The target was a PTS EIIA type-2 domain-containing protein from Lacticaseibacillus, possibly a single domain of it. Its site comprised a helical surface and a neighbouring loop with flanking strands.

Target sequence: MFALLKKQVLVNVELKDPSELTAIAKVASFAGEKLDLASQTLRSGFLASEASGARIVSGHIALTHASSPDVKKVEVVIVNFDAAIAWGENAQVDTVVGVIVPESADTDAAMQAVLGKLESWKA

Starting nanobody (VHH): EVQLVESGGGLVQAGGSLRLSCAASGSISSIDDVGWYRQAPGKQRVVVASISSGGSLIYSNSVKGRFTISRDNAKNTVYLQMNSLKPEDTAVYYCWLLDEDDDEYWGQGTQVTVSS

Predicted complex (target, then binder):
């Protein structure tokens, strides 16, 4: 199911007013454009993911997810920002990984698969 | 320019209730999302609740079942009904919105203090 995860990457992003909210909006906009999805729906999903608790990877990467009826497989977007962004209660991140999950898929399984790929992609 | 003004904060004993209001004024023709963040002492702002333009409701796990977000479009006002308040709900509560251009707007914040 997750053997051929692909990622869409955007680097050196400048936000007008860097915040968790504006970073989520940018990630959703990028994902919507690249995957031909409704960015507003993705933004709501990512915010719901953060409302359930922030997930920080390697101390500087926020991992967030949204479900979509319009994807057939797990899709991954990675956005690297040019400034540190306060994330959750105590973290500072410069990278947000958005995981877009089919409604029929297990979100926890998808998140675990992406975590494994992030370690591989670093190498 | 959009201006957001919160009200309704105060001191309340644990188990009590408060209703926060956020009145929006100015050029508000293109609001996508509205909601509330809170900032506990020594912490960063975190999401509490939001409403999308399509009406989807989002709640943090810590407030789900206790807080209710609602919107009165005729008054351009967003509400947060906070029931069964706990000391850990003590924070400055900020109203926010995103417009269609992904520009964020924040209110000045209203203090909520829950004593044990």
């Amino acid at each position: 199911m997750f053997a051929l995860l692909k990622k869409q990457v955007l680097v050196n992003v400048e936000l007008k007013d860097p915040s968790e909210l504006t970073a989520i909006a940018k990630v959703a906009s990028f994902a919507g454009e690249k995957l031909d999805l409704a960015s507003q729906t993705l933004r709501s999903g990512f915010l719901a993911s953060e409302a359930s608790g922030a997930r920080i990877v390697s101390g500087h990467i926020a991992l967030t997810h949204a479900s979509s009826p319009d994807v057939k497989k797990v899709e991954v977007v990675i956005v690297n920002f040019d400034a540190a962004i306060a994330w959750g209660e105590n973290a500072q991140v410069d990278t947000v990984v958005g995981v877009i999950v089919p409604e029929s898929a297990d979100t926890d399984a998808a998140m675990q698969a992406v975590l494994g790929k992030l370690e591989s992609w670093k190498a | 320019e959009v201006q957001l003004v919160e009200s309704g904060g105060g001191l309340v004993q644990a188990g009590g209730s408060l209703r926060l209001s956020c009145a929006a004024s100015g050029s508000i023709s293109s609001i996508d999302d509205v909601g509330w963040y809170r900032q506990a002492p020594g912490k960063q702002r975190v999401v509490v609740a939001s409403i999308s333009s399509g009406g989807s409701l989002i709640y943090s796990n810590s407030v789900k079942g206790r807080f209710t977000i609602s919107r009165d479009n005729a008054k351009n006002t967003v509400y947060l009904q906070m029931n069964s308040l706990k000391p850990e709900d003590t924070a400055v509560y900020y109203c926010w919105l995103l417009d269609e251009d992904d520009d964020e707007y924040w209110g000045q914040g209203t203090q909520v203090t829950v004593s044990s």

All structures and outcomes were predictions drawn from modelled interfaces, not measurements. Numbering is sequential along each chain, not by an antibody scheme.

Initially, acidic residues in the binder's CDR1 and CDR3 surrounded target R43, binder W96 lay against target L21 and L47, and framework Q44 engaged the target loop around E89. Each candidate was made from the best design so far, called the template.

## Candidate 1: L98M and D102F

In CDR3, L98 touched target L21, while D102 touched target A25 and formed a salt bridge with R43. The candidate scored below the template. Methionine reached target L21, T22 and A25, and phenylalanine met A25 and S29. The added packing may not have repaid the lost salt bridge, although neither substitution was isolated.

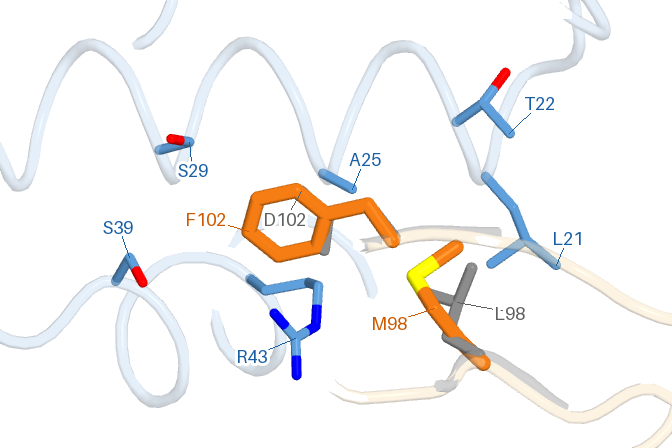
L98M and D102F (old side chains gray, new orange) are shown with target L21, T22, A25, S29 and R43 (blue). Throughout, dashed lines are the polar contacts of just the one model drawn; the text counts only contacts that most of the models share.

## Candidate 2: D32L and S50G

D32 in CDR1 formed a salt bridge with target R43, and S50 in CDR2 grazed target L47. The modelled interface deteriorated sharply. The binder could not be placed reliably, so contacts offered no explanation.

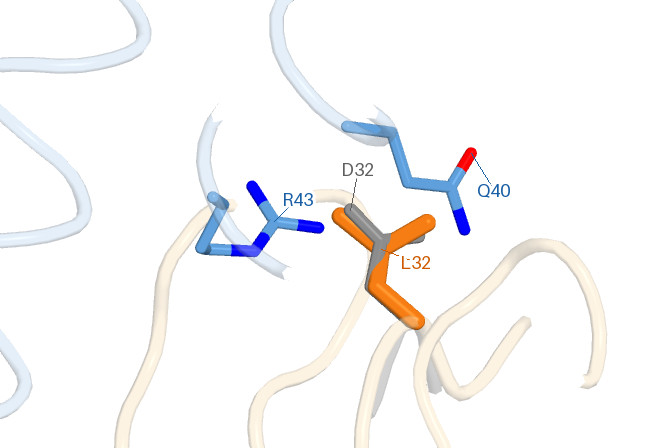
D32L is overlaid on the template's pose beside target Q40 and R43.

## Candidate 3: I58L

I58 in CDR2 rested against target S44, L47 and A48. Its replacement underperformed in silico. Leucine exchanged target S44 for A51, and binder N61 lost its hydrogen bond to the backbone of target S52. Since the two side chains are isomers, shape probably mattered more than hydrophobicity.

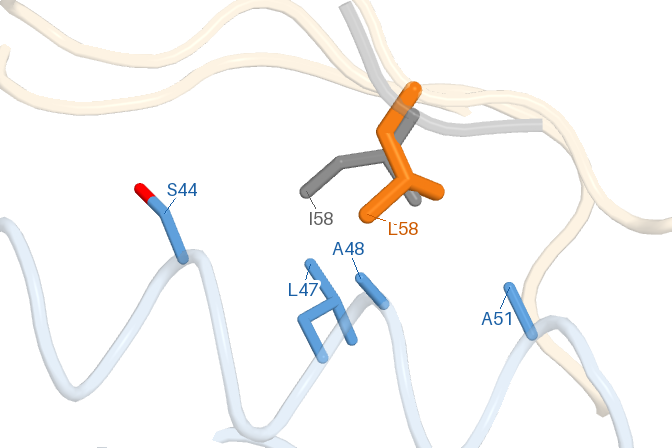
I58L is shown with target S44, L47, A48 and A51.

## Candidate 4: L98H and D101W

Binder L98 touched target L21, whereas D101, also in CDR3, had no persistent partner. The pair was predicted to destabilize the complex. Histidine lay against target R43 instead of L21, tryptophan found no steady contact, and binder D102 left target A25. Weaker nonpolar packing may have contributed, even though binder E104 now reached target L21.

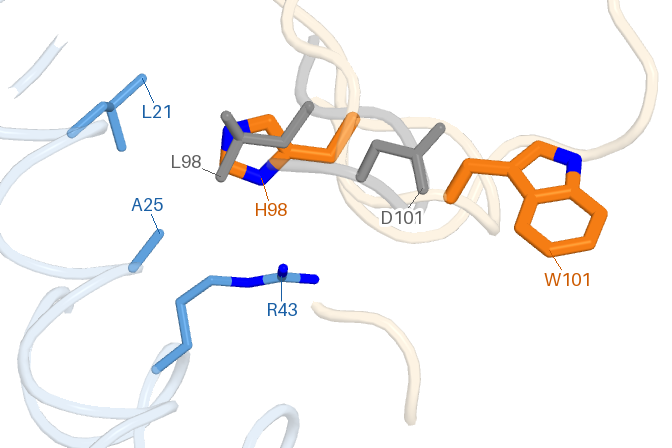
L98H and D101W are shown with target L21, A25 and R43.

## Candidate 5: D32N

This substitution put a neutral amide in place of the CDR1 aspartate paired with target R43. The modelled interface improved, and the candidate became the template. Asparagine made no lasting target contact, so that salt bridge was dispensable. With binder D33 and D102 also beside the arginine, removing a charge may have eased repulsion among the acids.

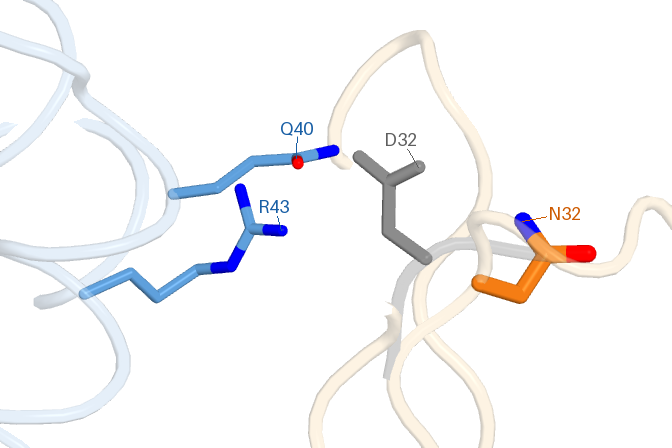
D32N is shown beside target Q40 and R43.

## Candidate 6: I31Y and L98A

I31 in CDR1 had no regular target contact, and binder L98 touched target L21. The candidate scored far below the template. Tyrosine remained unengaged, and alanine only brushed target R43. Shortening residue 98 plausibly removed packing that new contacts from binder E104 to target L21 and T22 could not replace, though I31Y may also have contributed.

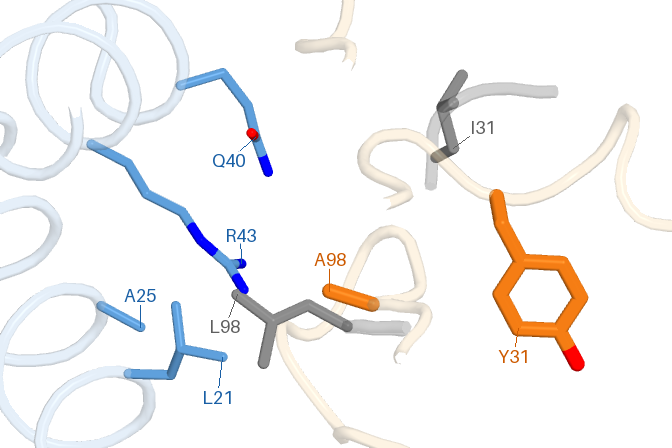
I31Y and L98A are shown with target L21, A25, Q40 and R43.

## Candidate 7: I58M and L98F

Binder I58 covered target S44, L47 and A48, and binder L98 met target L21. Together the substitutions were expected to reduce affinity. Methionine shifted from target S44 to A51, as leucine had, while phenylalanine spanned L21, A25 and R43. Despite some gains elsewhere, CDR3 lost a salt bridge to target K16 and a hydrogen bond to S19. Either those losses or the shift at position 58 could have been responsible.

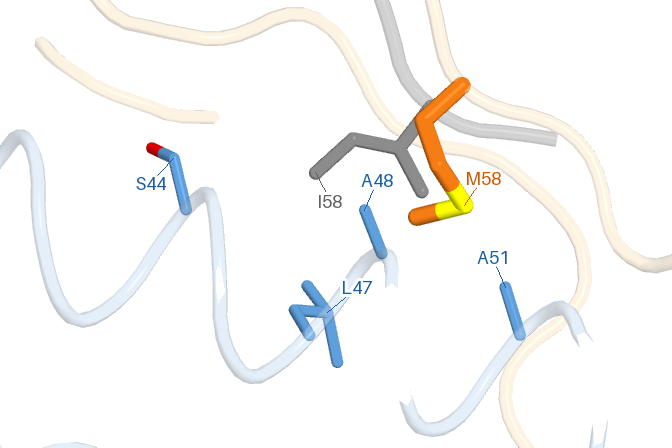
I58M is shown with target S44, L47, A48 and A51.

## Candidate 8: I58N and L98D

Polar residues replaced binder I58, which contacted target S44, L47 and A48, and binder L98, which contacted target L21. The candidate underperformed severely in silico. No dependable binding orientation emerged, possibly because an amide and a carboxylate are costly to bury against largely nonpolar patches.

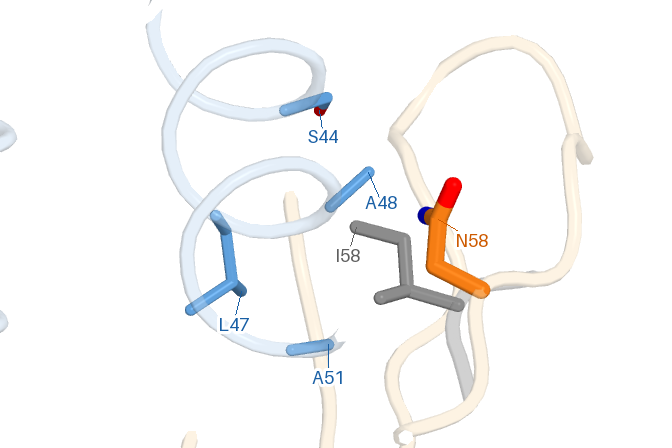
I58N is shown with target S44, L47, A48 and A51.

## Candidate 9: D33F and E104Y

D33 in CDR1 formed a salt bridge with target R43, while E104 in CDR3 hydrogen-bonded to target S19 and touched T22. The substitutions were predicted to destabilize the complex greatly. The binder's placement was too uncertain to assign contacts. Two bulky rings may have been hard to accommodate.

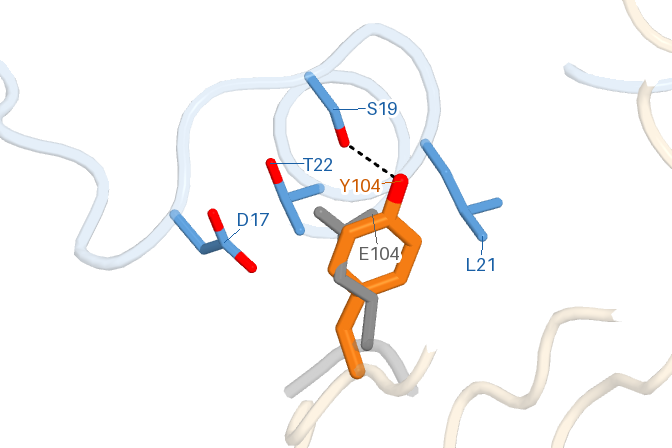
E104Y is shown with target D17, S19, L21 and T22.

## Candidate 10: S50F and E104A

Binder S50 scarcely reached target L47, and binder E104 contacted target S19 and T22. The candidate outperformed the template in silico, and both substitutions were carried forward alongside D32N.

Phenylalanine covered target S44, L47 and A48, taking over the first two from binder I58, while alanine only skimmed target L21 and T22. Binder D33 gained a hydrogen bond to target S44, and binder L98 gained packing and a backbone hydrogen bond with target R43. The benefit could have come from fuller packing, or from removing a negative charge that lay near target D17 in the starting design.

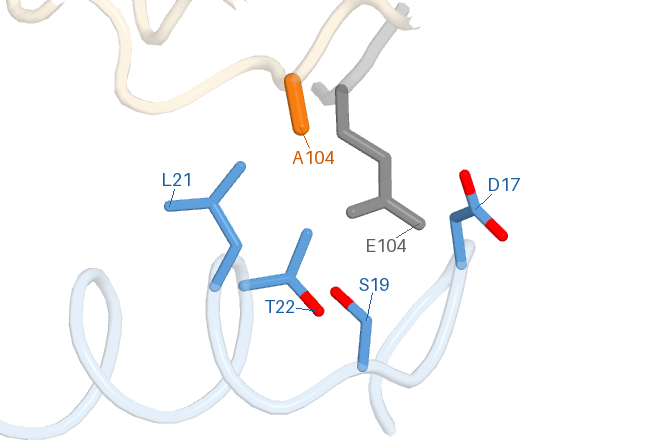
E104A is shown with target D17, S19, L21 and T22.

## Candidate 11: L98F

Binder L98 now touched target L21, A25 and R43, and its backbone hydrogen-bonded to that arginine. The candidate scored about level with the template, which was retained. Phenylalanine kept the same packing partners. Backbone bonds from binder residues 98 and 99 to target R43 disappeared, perhaps offset by a new hydrogen bond from binder D102 to target Q40.

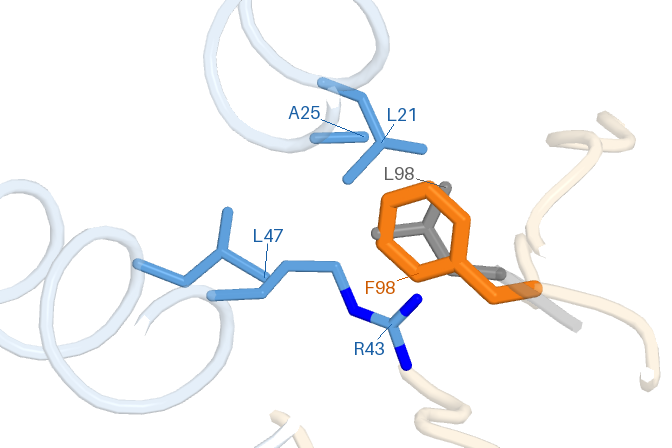
L98F is shown with target L21, A25, R43 and L47.

## Candidate 12: D99N

D99 in CDR3 hydrogen-bonded to target R43 through its backbone. Predicted affinity was essentially unchanged, and the template stood. Asparagine preserved the bond, suggesting that the side-chain charge mattered little.

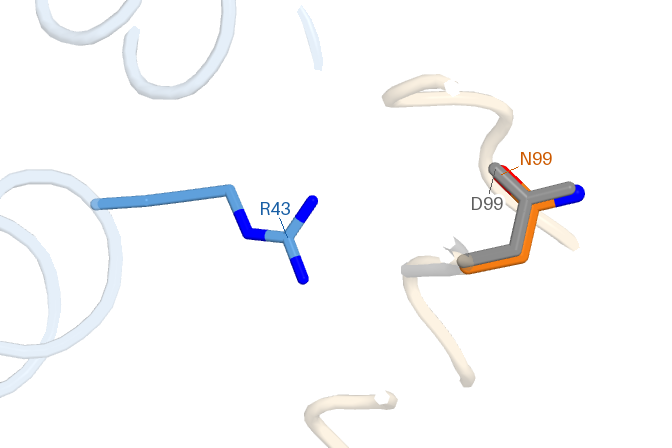
D99N is shown beside target R43.

## Candidate 13: D33S

Binder D33 formed a salt bridge with target R43 and a hydrogen bond with S44. The modelled interface held about steady, and the substitution was not adopted. Serine made only glancing contact with both residues. This salt bridge also appeared dispensable, perhaps because binder D102 still paired with the arginine.

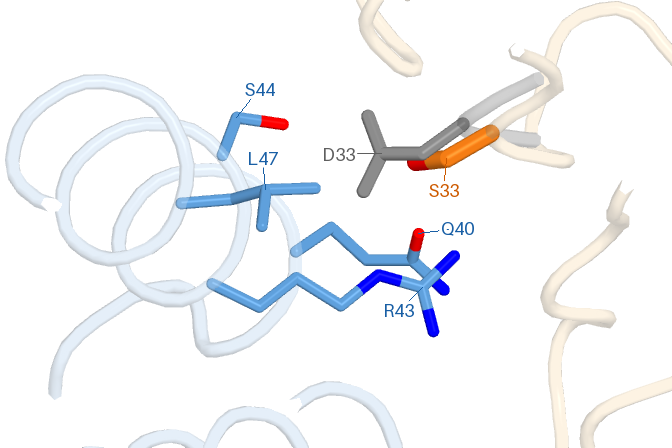
D33S is shown with target Q40, R43, S44 and L47.

## Candidate 14: F50S and D103N

Binder F50 lay across target S44, L47 and A48, while D103 in CDR3 grazed target K16. The candidate performed comparably in silico, leaving the template in place. The restored serine only brushed target L47, and asparagine stayed marginal at K16. Hydrogen bonds to target R43 and S44 were lost, but binder I58 regained target S44 and L47, apparently compensating. This pointed to E104A as the likelier source of the gain in candidate 10, although D103N confounded the comparison.

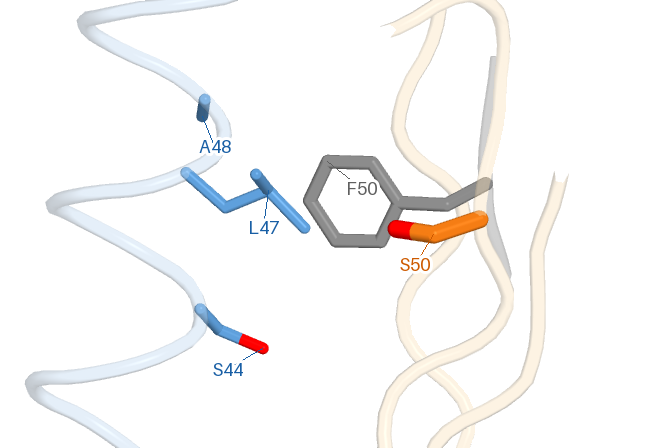
F50S is shown with target S44, L47 and A48.

## Candidate 15: D33V and L98F

Binder D33 bonded to target R43 and S44, and binder L98 contacted target L21, A25 and R43. The combination was expected to reduce affinity. Valine only skimmed target S44, while phenylalanine kept leucine's packing partners. The CDR3 backbone bonds to target R43 vanished, though binder N32 gained a hydrogen bond to it. Because L98F alone had been neutral, valine was implicated, by itself or in combination, perhaps because it suited these polar neighbours poorly.

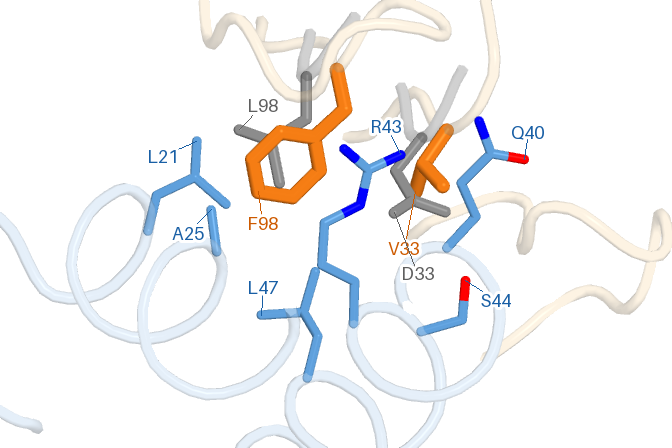
D33V and L98F are shown with target L21, A25, Q40, R43, S44 and L47.

## Candidate 16: D33T and D99E

Binder D33 engaged target R43 and S44, and the backbone of binder D99 bonded to the same arginine. The candidate scored on a par with the template and did not replace it. Threonine hydrogen-bonded to target R43, and glutamate kept the backbone bond. As threonine resembles valine in shape but carries a hydroxyl, position 33 seemed to need polarity more than charge.

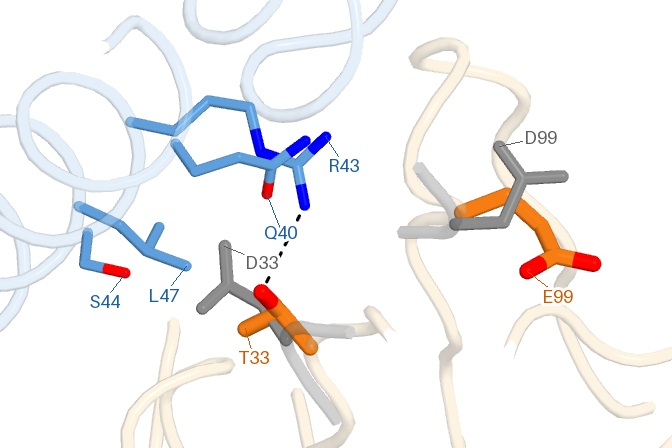
D33T and D99E are shown with target Q40, R43, S44 and L47.

## Final design and target preferences

The best design was candidate 10, carrying D32N, S50F and E104A. It scored far above the starting nanobody, and its interface was predicted with confidence.

Final sequence: EVQLVESGGGLVQAGGSLRLSCAASGSISSINDVGWYRQAPGKQRVVVAFISSGGSLIYSNSVKGRFTISRDNAKNTVYLQMNSLKPEDTAVYYCWLLDEDDDAYWGQGTQVTVSS

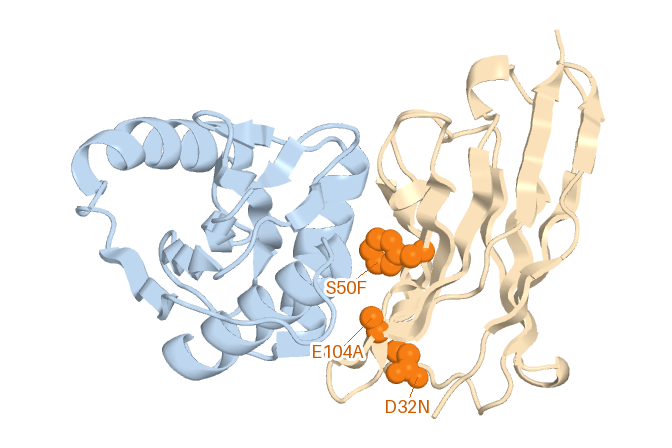
The final complex is shown with the target in pale blue, the binder in pale orange, and the D32N, S50F and E104A side chains as orange spheres.

The predictions favored a nonpolar core, with binder W96, L98, F50 and I58 covering target L21, A25, L47 and A48. Position 98 accepted leucine or phenylalanine, position 58 did best with isoleucine, and position 50 appeared to accept phenylalanine or serine. Framework Q44 and N61 hydrogen-bonded to the target backbone around E89 and A51, respectively, but like W96 they were never varied.

Around target R43, the favored binder had a small polar residue at 33, aspartate at 102 and neutral asparagine at 32, while position 99 contributed through its backbone. Alanine appeared preferable to glutamate at 104. The predictions argued against small or polar residues at 98, nonpolar residues at 33, and the pairs D32L with S50G and L98M with D102F, although each of these cautions rested on candidates with two substitutions.